The target is a dinitrogenase iron-molybdenum cofactor biosynthesis domain-containing protein from the bacterial FCB group: MENKMEKVLYAVPAIGGKLSPHFGHSENFVIVETENNVITKQYSLDPPEHVPGAYPSFLAGKGVNFVIAGGMGQRAVDIFTQNGITVIIGADSIEPNILVKAHLDNLLETGNNSCDSEHHGHEGDHEHHHHN

The starting binder is a 123-residue nanobody, numbered straight along its chain: QVQLQESGGGLVQAGDSLRLSCAASGRIKPNYAMGWFRQAPGKEREFVAASFRGTKYADSVKGRFTISRNNAKNTVYLQMNSLKPEDTAVYYCVAGPYVTIGLKLSESNAKYWGQGTQVTVSS

Predicted structure:
Amino acid sequence: MENKMEKVLYAVPAIGGKLSPHFGHSENFVIVETENNVITKQYSLDPPEHVPGAYPSFLAGKGVNFVIAGGMGQRAVDIFTQNGITVIIGADSIEPNILVKAHLDNLLETGNNSCDSEHHGHEGDHEHHHHN
Amino acid sequence: QVQLQESGGGLVQAGDSLRLSCAASGRIKPNYAMGWFRQAPGKEREFVAASFRGTKYADSVKGRFTISRNNAKNTVYLQMNSLKPEDTAVYYCVAGPYVTIGLKLSESNAKYWGQGTQVTVSS
Repeated sequence: MENKMEKVLYAVPAIGGKLSPHFGHSENFVIVETENNVITKQYSLDPPEHVPGAYPSFLAGKGVNFVIAGGMGQRAVDIFTQNGITVIIGADSIEPNILVKAHLDNLLETGNNSCDSEHHGHEGDHEHHHHN
Repeated sequence: QVQLQESGGGLVQAGDSLRLSCAASGRIKPNYAMGWFRQAPGKEREFVAASFRGTKYADSVKGRFTISRNNAKNTVYLQMNSLKPEDTAVYYCVAGPYVTIGLKLSESNAKYWGQGTQVTVSS
């Protein structure tokens, strides 16, 4: 019976109490701590004084495992993953605890909602091209 | 800290099946995916498959290969069906953080690598 509580930490870049649509426009990080697939704690972190690109190592130092974001530039994604943090992109701008709960339940949809939009976005091969 | 050990490679005929296994010694972080890369002679390493909650496959193996994972045994499997000569490669087990759109486990962010197991598919 050597069950260790597995603590898993999420960071959600936030603005106005909700996930920021763009990573670079967030004002703080909401940290959501989980144990055994249950949310146990939630709090905000003010990032260290402005050091662009330093946030992934700061969050890694806090033990963060996941970042849930709306949009994020590829360089930031690379820096997060280089720091051992998994990045969840394409999430809706809603409350961080709701996003984390959805991820814990394997119900968080990210980037899959437009499965046929581009291929069928032309509504059956219209010839109406508006020139200009 | 963590070591990955592949097994199950070998020489088979085109059309045959083969199952690769990869056992991890030690704890894989709960946010890490496990997966497979391969390197054919004279080519760069390429992504094959990854597993975390969901699965992702390279287009060249989709429908023929299946990745599965046994977390209790700390082991990932690659079932390879309908093998082709172009599947000939050294297959590497990998583990690391990823990005959910695309479930991309890249060479640069894979933290643990196995030593590889040879798969040879003769025509």

The site centres on a target strand running from T86 to I89. Around it lie strand residues V8 and F66, helix residues such as T81 and H103, and loop residues including E6, N65, G84 and T110. The binder's CDR3 runs along the central strand, while CDR1 and CDR2 meet the surface around F66.

All structures and binding effects here are computed, not measured in a laboratory. Each candidate is built from, and compared with, the best design so far, called the parent.

The first candidate carries F52W, at a CDR2 phenylalanine that rests against the target's F66. Where does it land relative to the parent? Below it, by prediction. No reliable pose emerges, so the new contacts are unknown, but the larger indole ring may not fit.

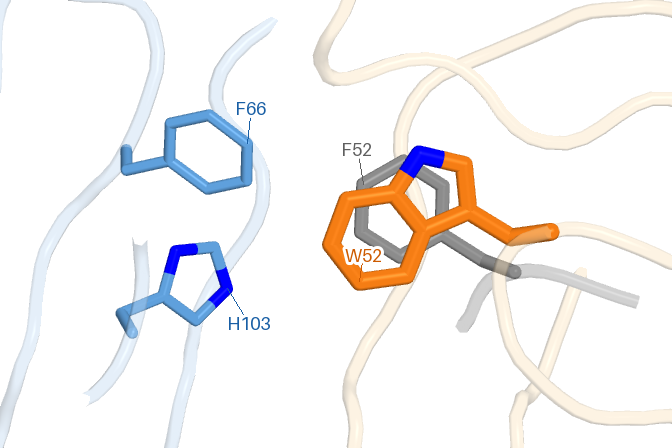
F52W near target F66 and H103, with the old side chain in gray, the new one in orange and target residues in blue. Here and below, any dashes link polar atoms that lie close in one sampled model; the text counts only contacts that most of the models share.

In CDR3, N109 touches and hydrogen bonds to the target's T81. Claim: N109S makes a better binder. Agree or disagree? Disagree; predicted binding is about equal. The shorter serine only grazes T81, while binder Y32 settles against target G84. That hydrogen bond appears dispensable.

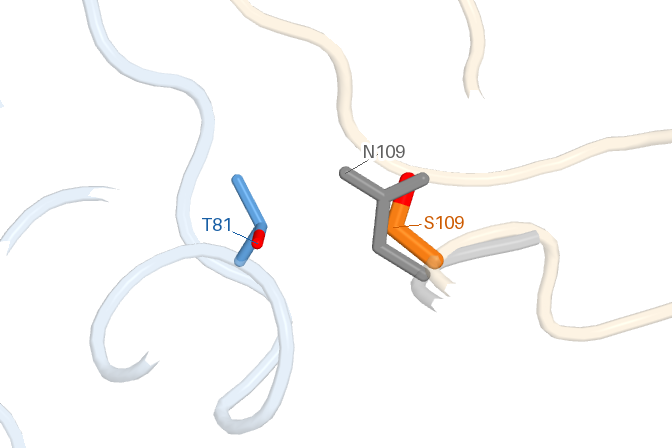
N109S beside target T81.

Next come R53Y and V99S. In CDR2, R53 contacts target H103 and N106 and hydrogen bonds to the H103 backbone; in CDR3, V99 lies against target V77 and I89. Does the binder attach better afterward? No, it is predicted to attach far less well, with no dependable pose. Losing either the arginine's hydrogen bond or the valine's nonpolar contact could be responsible.

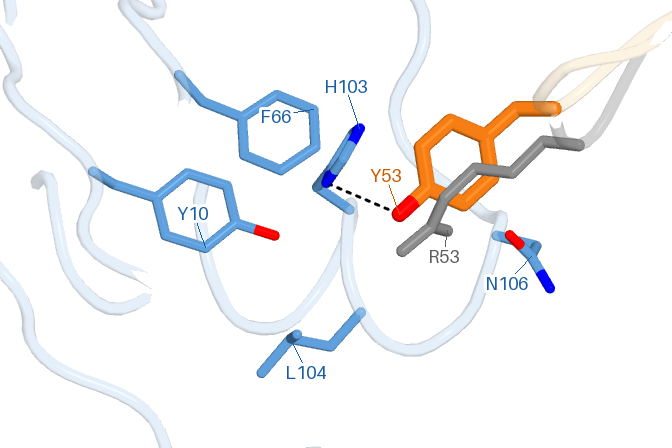
R53Y among target F66, H103, L104 and N106.

Y98F removes a hydroxyl from a CDR3 residue that leans on target T86 and uses its backbone to hydrogen bond with T86 and V87. How does this candidate compare? It is predicted to bind better and becomes the parent. Phenylalanine keeps the same contacts, so they don't explain the gain. Possibly the hydroxyl was partly shielded from water without a partner.

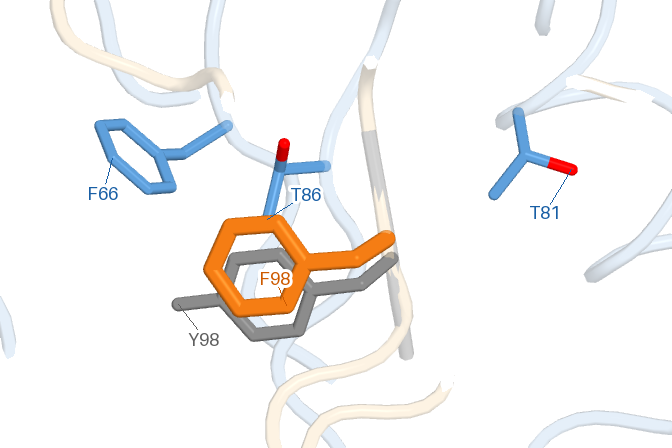
Y98F with target F66, T81 and T86.

P30 in CDR1 sits against target E6 and V8. Would you agree that P30Y improves on the parent? Predicted binding is in fact far worse. The tyrosine contacts V8 and F66, and the neighbouring binder residue N31 loses a hydrogen bond to target N65. A bulky ring in place of rigid proline probably disturbs the loop.

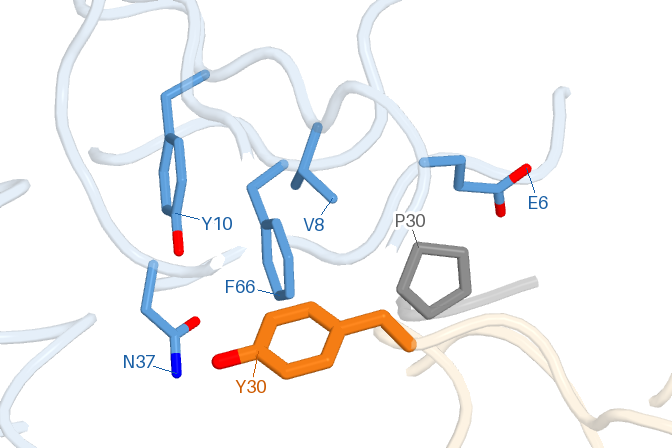
P30Y near target E6, V8 and F66.

N31W and T100R arrive together. N31 hydrogen bonds to target N65, G84 and T86, while T100 in CDR3 touches I88 and pairs backbones with V87. Does the binder hold on better? No, the prediction is far worse, and no trustworthy pose is found. Tryptophan cannot reproduce asparagine's polar network, and arginine brings charge to a nonpolar patch, so either could be at fault.

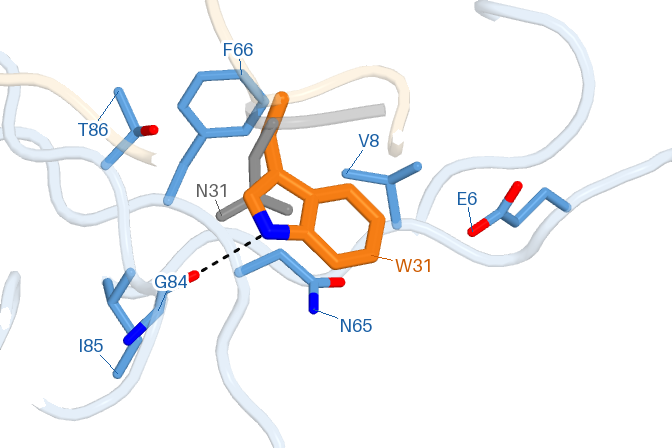
N31W facing target N65, F66, G84 and T86.

Another candidate pairs I101N, at a CDR3 residue resting on target I89, with N109S, at the asparagine bonded to target T81. Where does it land? Above the parent in predicted binding, so both substitutions carry forward. N101 still touches I89 and adds a hydrogen bond to its backbone, while S109 keeps contact with T81. Since N109S alone was neutral earlier, the new bond is the likelier cause, though I101N is not tested alone.

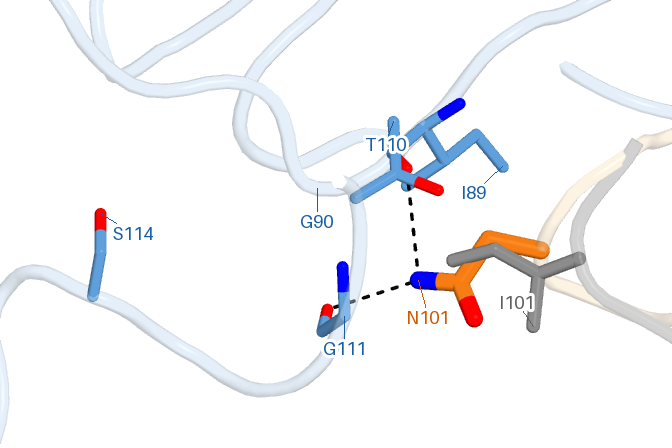
I101N near target I89, G90 and T110.

T100M changes the threonine that touches target I88 and hydrogen bonds to the V87 backbone. Claim: this is a better binder. Agree? Yes, it is predicted to bind better and takes over as parent. Methionine keeps the backbone pairing and reaches both I88 and F66, suggesting that a long, flexible nonpolar chain fills this patch more fully. The pose shifts too: binder R53 gains a hydrogen bond to target H103, and binder V99 leaves target V77.

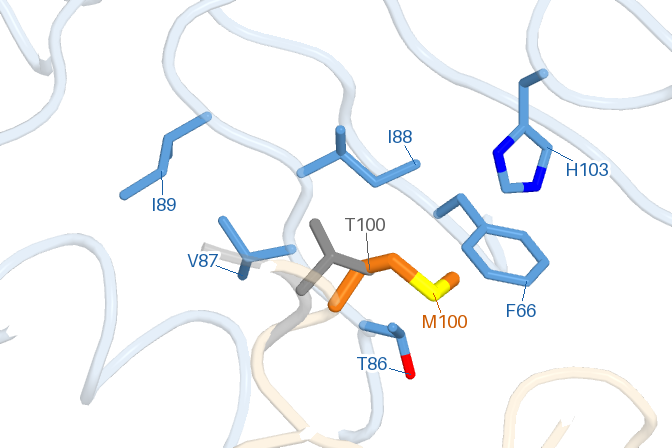
T100M with target F66, V87, I88 and H103.

Now take P30G with M100F, replacing the proline on target E6 and V8 and the methionine on F66 and I88. Is attachment improved? No, it is predicted to weaken. G30 trades its packing for a backbone hydrogen bond to E6. F100 touches I88 and H103 but misses F66, and binder R53 loses a hydrogen bond to H103. A looser CDR1, an ill-fitting ring or both may be to blame.

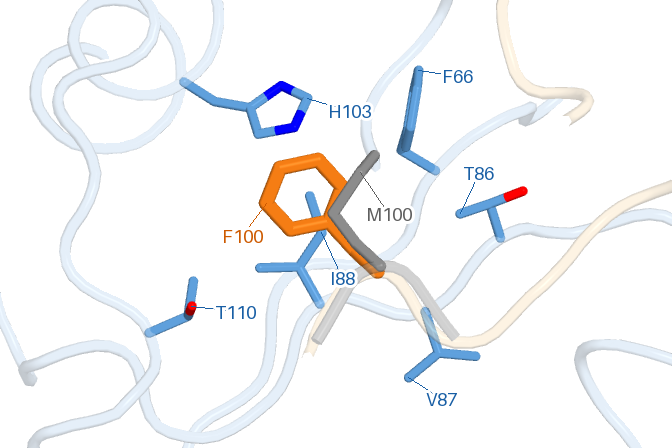
M100F among target F66, I88 and H103.

G102 in CDR3 has no lasting contact with the target. Where does G102I fall relative to the parent? Below it in the prediction. Isoleucine finds no steady partner either. Binder M100 now touches target H103, while R53 loses a hydrogen bond to it. The effect looks indirect, perhaps because the loop needs glycine's flexibility.

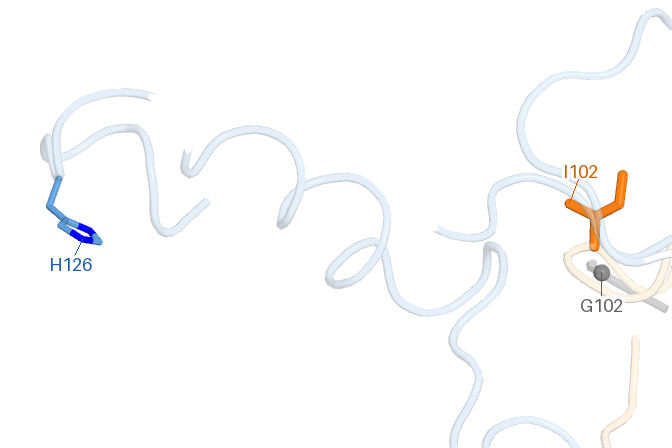
G102I with target H126.

R27 in CDR1 forms a salt bridge with target E6. Claim: R27K binds better. Agree or disagree? Disagree; the two are predicted to be about equal. The pose moves, but lysine supplies the same positive charge and keeps the bridge.

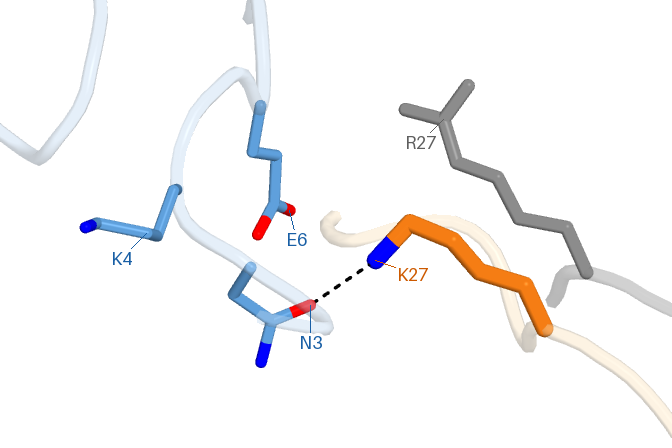
R27K near target N3, K4 and E6.

K104 in CDR3 makes no consistent target contact. Does K104Y help the binder attach? No, predicted attachment is weaker. The tyrosine hydrogen bonds to N132, the target's last residue, and the pose shifts. Binder F98 loses its backbone pairing with target V87, while binder R53 and P97 slip off N106 and I85. A bond to a probably mobile tail seems a poor trade for these central contacts.

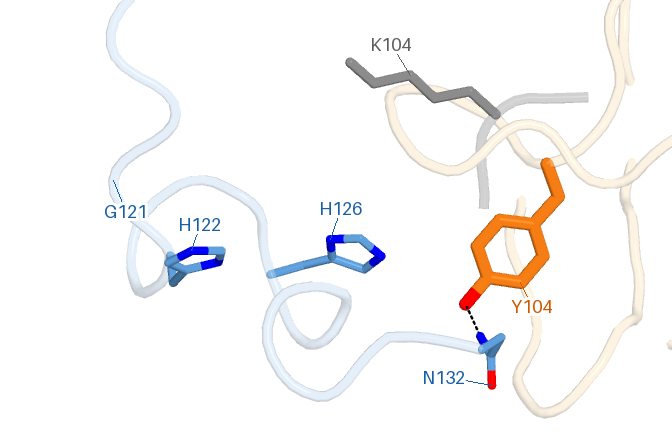
K104Y near target H122, H126 and N132.

F98Y and N101I restore two starting residues. In the parent, F98 lies along target T86 and V87, and N101 hydrogen bonds to T110 and the I89 backbone. Where does this candidate land? Far below the parent, as modelled. Y98 keeps the same contacts, but I101 touches I89 without either hydrogen bond. The pose shifts, with binder M100 leaving target F66 and V99 regaining V77. This fits the earlier gains at both positions without separating their contributions.

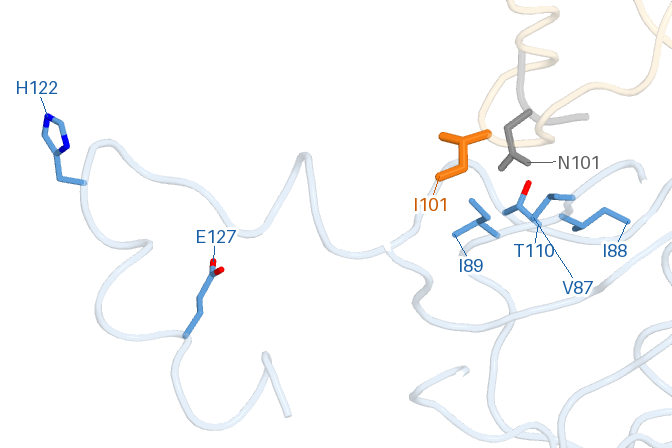
N101I beside target I88, I89 and T110.

R27Y removes the charge that pairs with target E6. Is it fair to call this a better binder? No, predicted binding is about the same. Tyrosine hardly reaches E6, so the salt bridge seems to contribute little, as is common for charge pairs exposed to water.

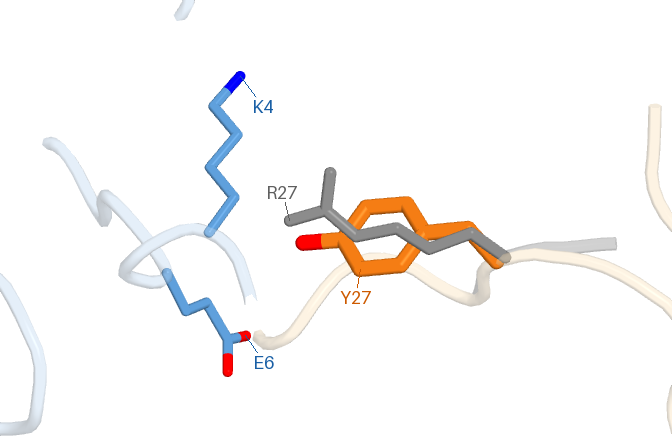
R27Y near target K4 and E6.

N31E and F98I alter the asparagine bonded to target N65, G84 and T86 and the ring lying on T86. Does the binder attach better? No, the prediction is far poorer. I98 retains its predecessor's contacts. E31 still bonds to N65 but loses the bonds to the N65 and G84 backbones, plausibly because glutamate lacks asparagine's hydrogen bond donor. Binder M100 also leaves target F66, and N101 loses its bonds to I89 and T110. Either substitution could drive the drop.

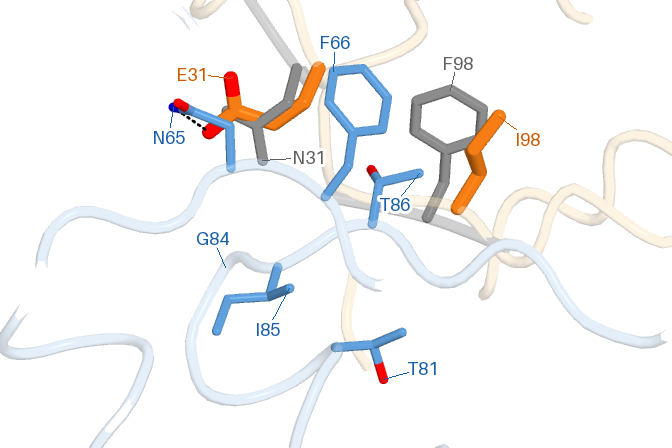
N31E and F98I with target N65, F66, G84 and T86.

Y32 in CDR1 just brushes target G84, and P97 in CDR3 nestles against T81, G84 and I85. How does Y32F with P97M compare with the parent? It is predicted to be far worse, and no convincing pose is found. Proline may both fit this spot and shape the loop for strand pairing, but the lost tyrosine hydroxyl could matter too.

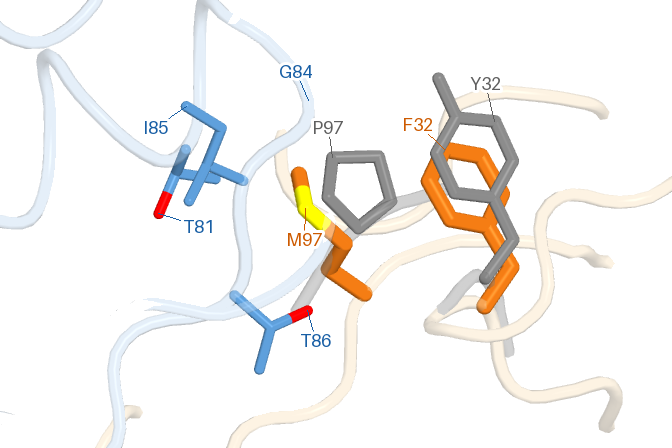
P97M and Y32F near target T81, G84, I85 and T86.

Y32R and G102D put charges at one position that skims target G84 and another with no steady contact. Claim: the pair improves binding. Agree or disagree? Disagree; predicted binding is far worse. Neither residue gains a partner, while binder N31 and R53 lose hydrogen bonds to target T86 and H103 respectively. One or both substitutions may distort the loops that position these residues.

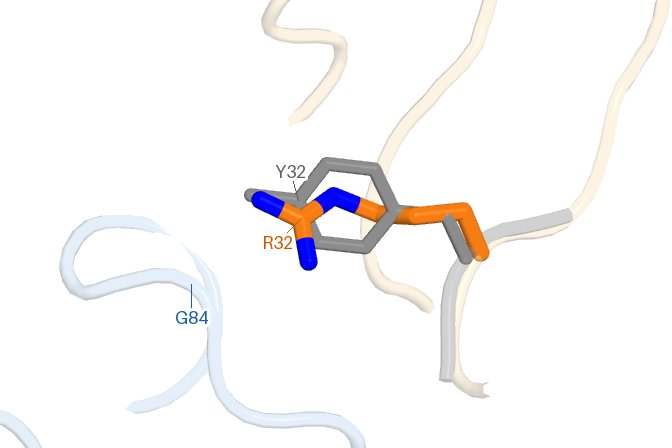
Y32R beside target G84.

The best design carries Y98F, T100M, I101N and N109S, and is predicted to bind far better than the start, with a confidently modelled interface: QVQLQESGGGLVQAGDSLRLSCAASGRIKPNYAMGWFRQAPGKEREFVAASFRGTKYADSVKGRFTISRNNAKNTVYLQMNSLKPEDTAVYYCVAGPFVMNGLKLSESSAKYWGQGTQVTVSS

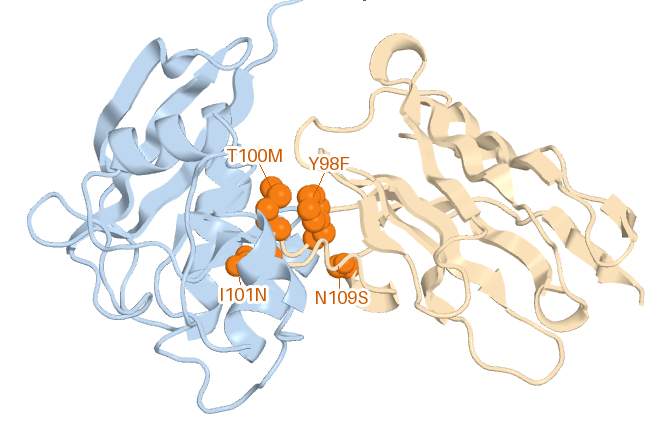
The final complex, with the target in pale blue, the binder in pale orange and side chains that differ from the start as orange spheres.

The predictions favor a CDR3 that pairs its backbone with the target's central strand through binder positions 98 and 100. They prefer phenylalanine to tyrosine at 98, a flexible nonpolar methionine at 100 spanning target F66 and I88, and an asparagine at 101 that can hydrogen bond to target T110 and the I89 backbone.

Around that core, they favor keeping the binder's compact P30, the hydrogen bonding amide of N31, F52 against target F66, R53 at target H103, and P97 against target T81, G84 and I85. The evidence for N31, R53 and P97 comes only from paired substitutions, so it is less certain. Binder positions 27 and 109 tolerate the changes tried. The predictions argue against larger rings at 30 and 52, replacing G102, changing Y32 without caution, and reaching for the target's tail at the expense of the strand pairing.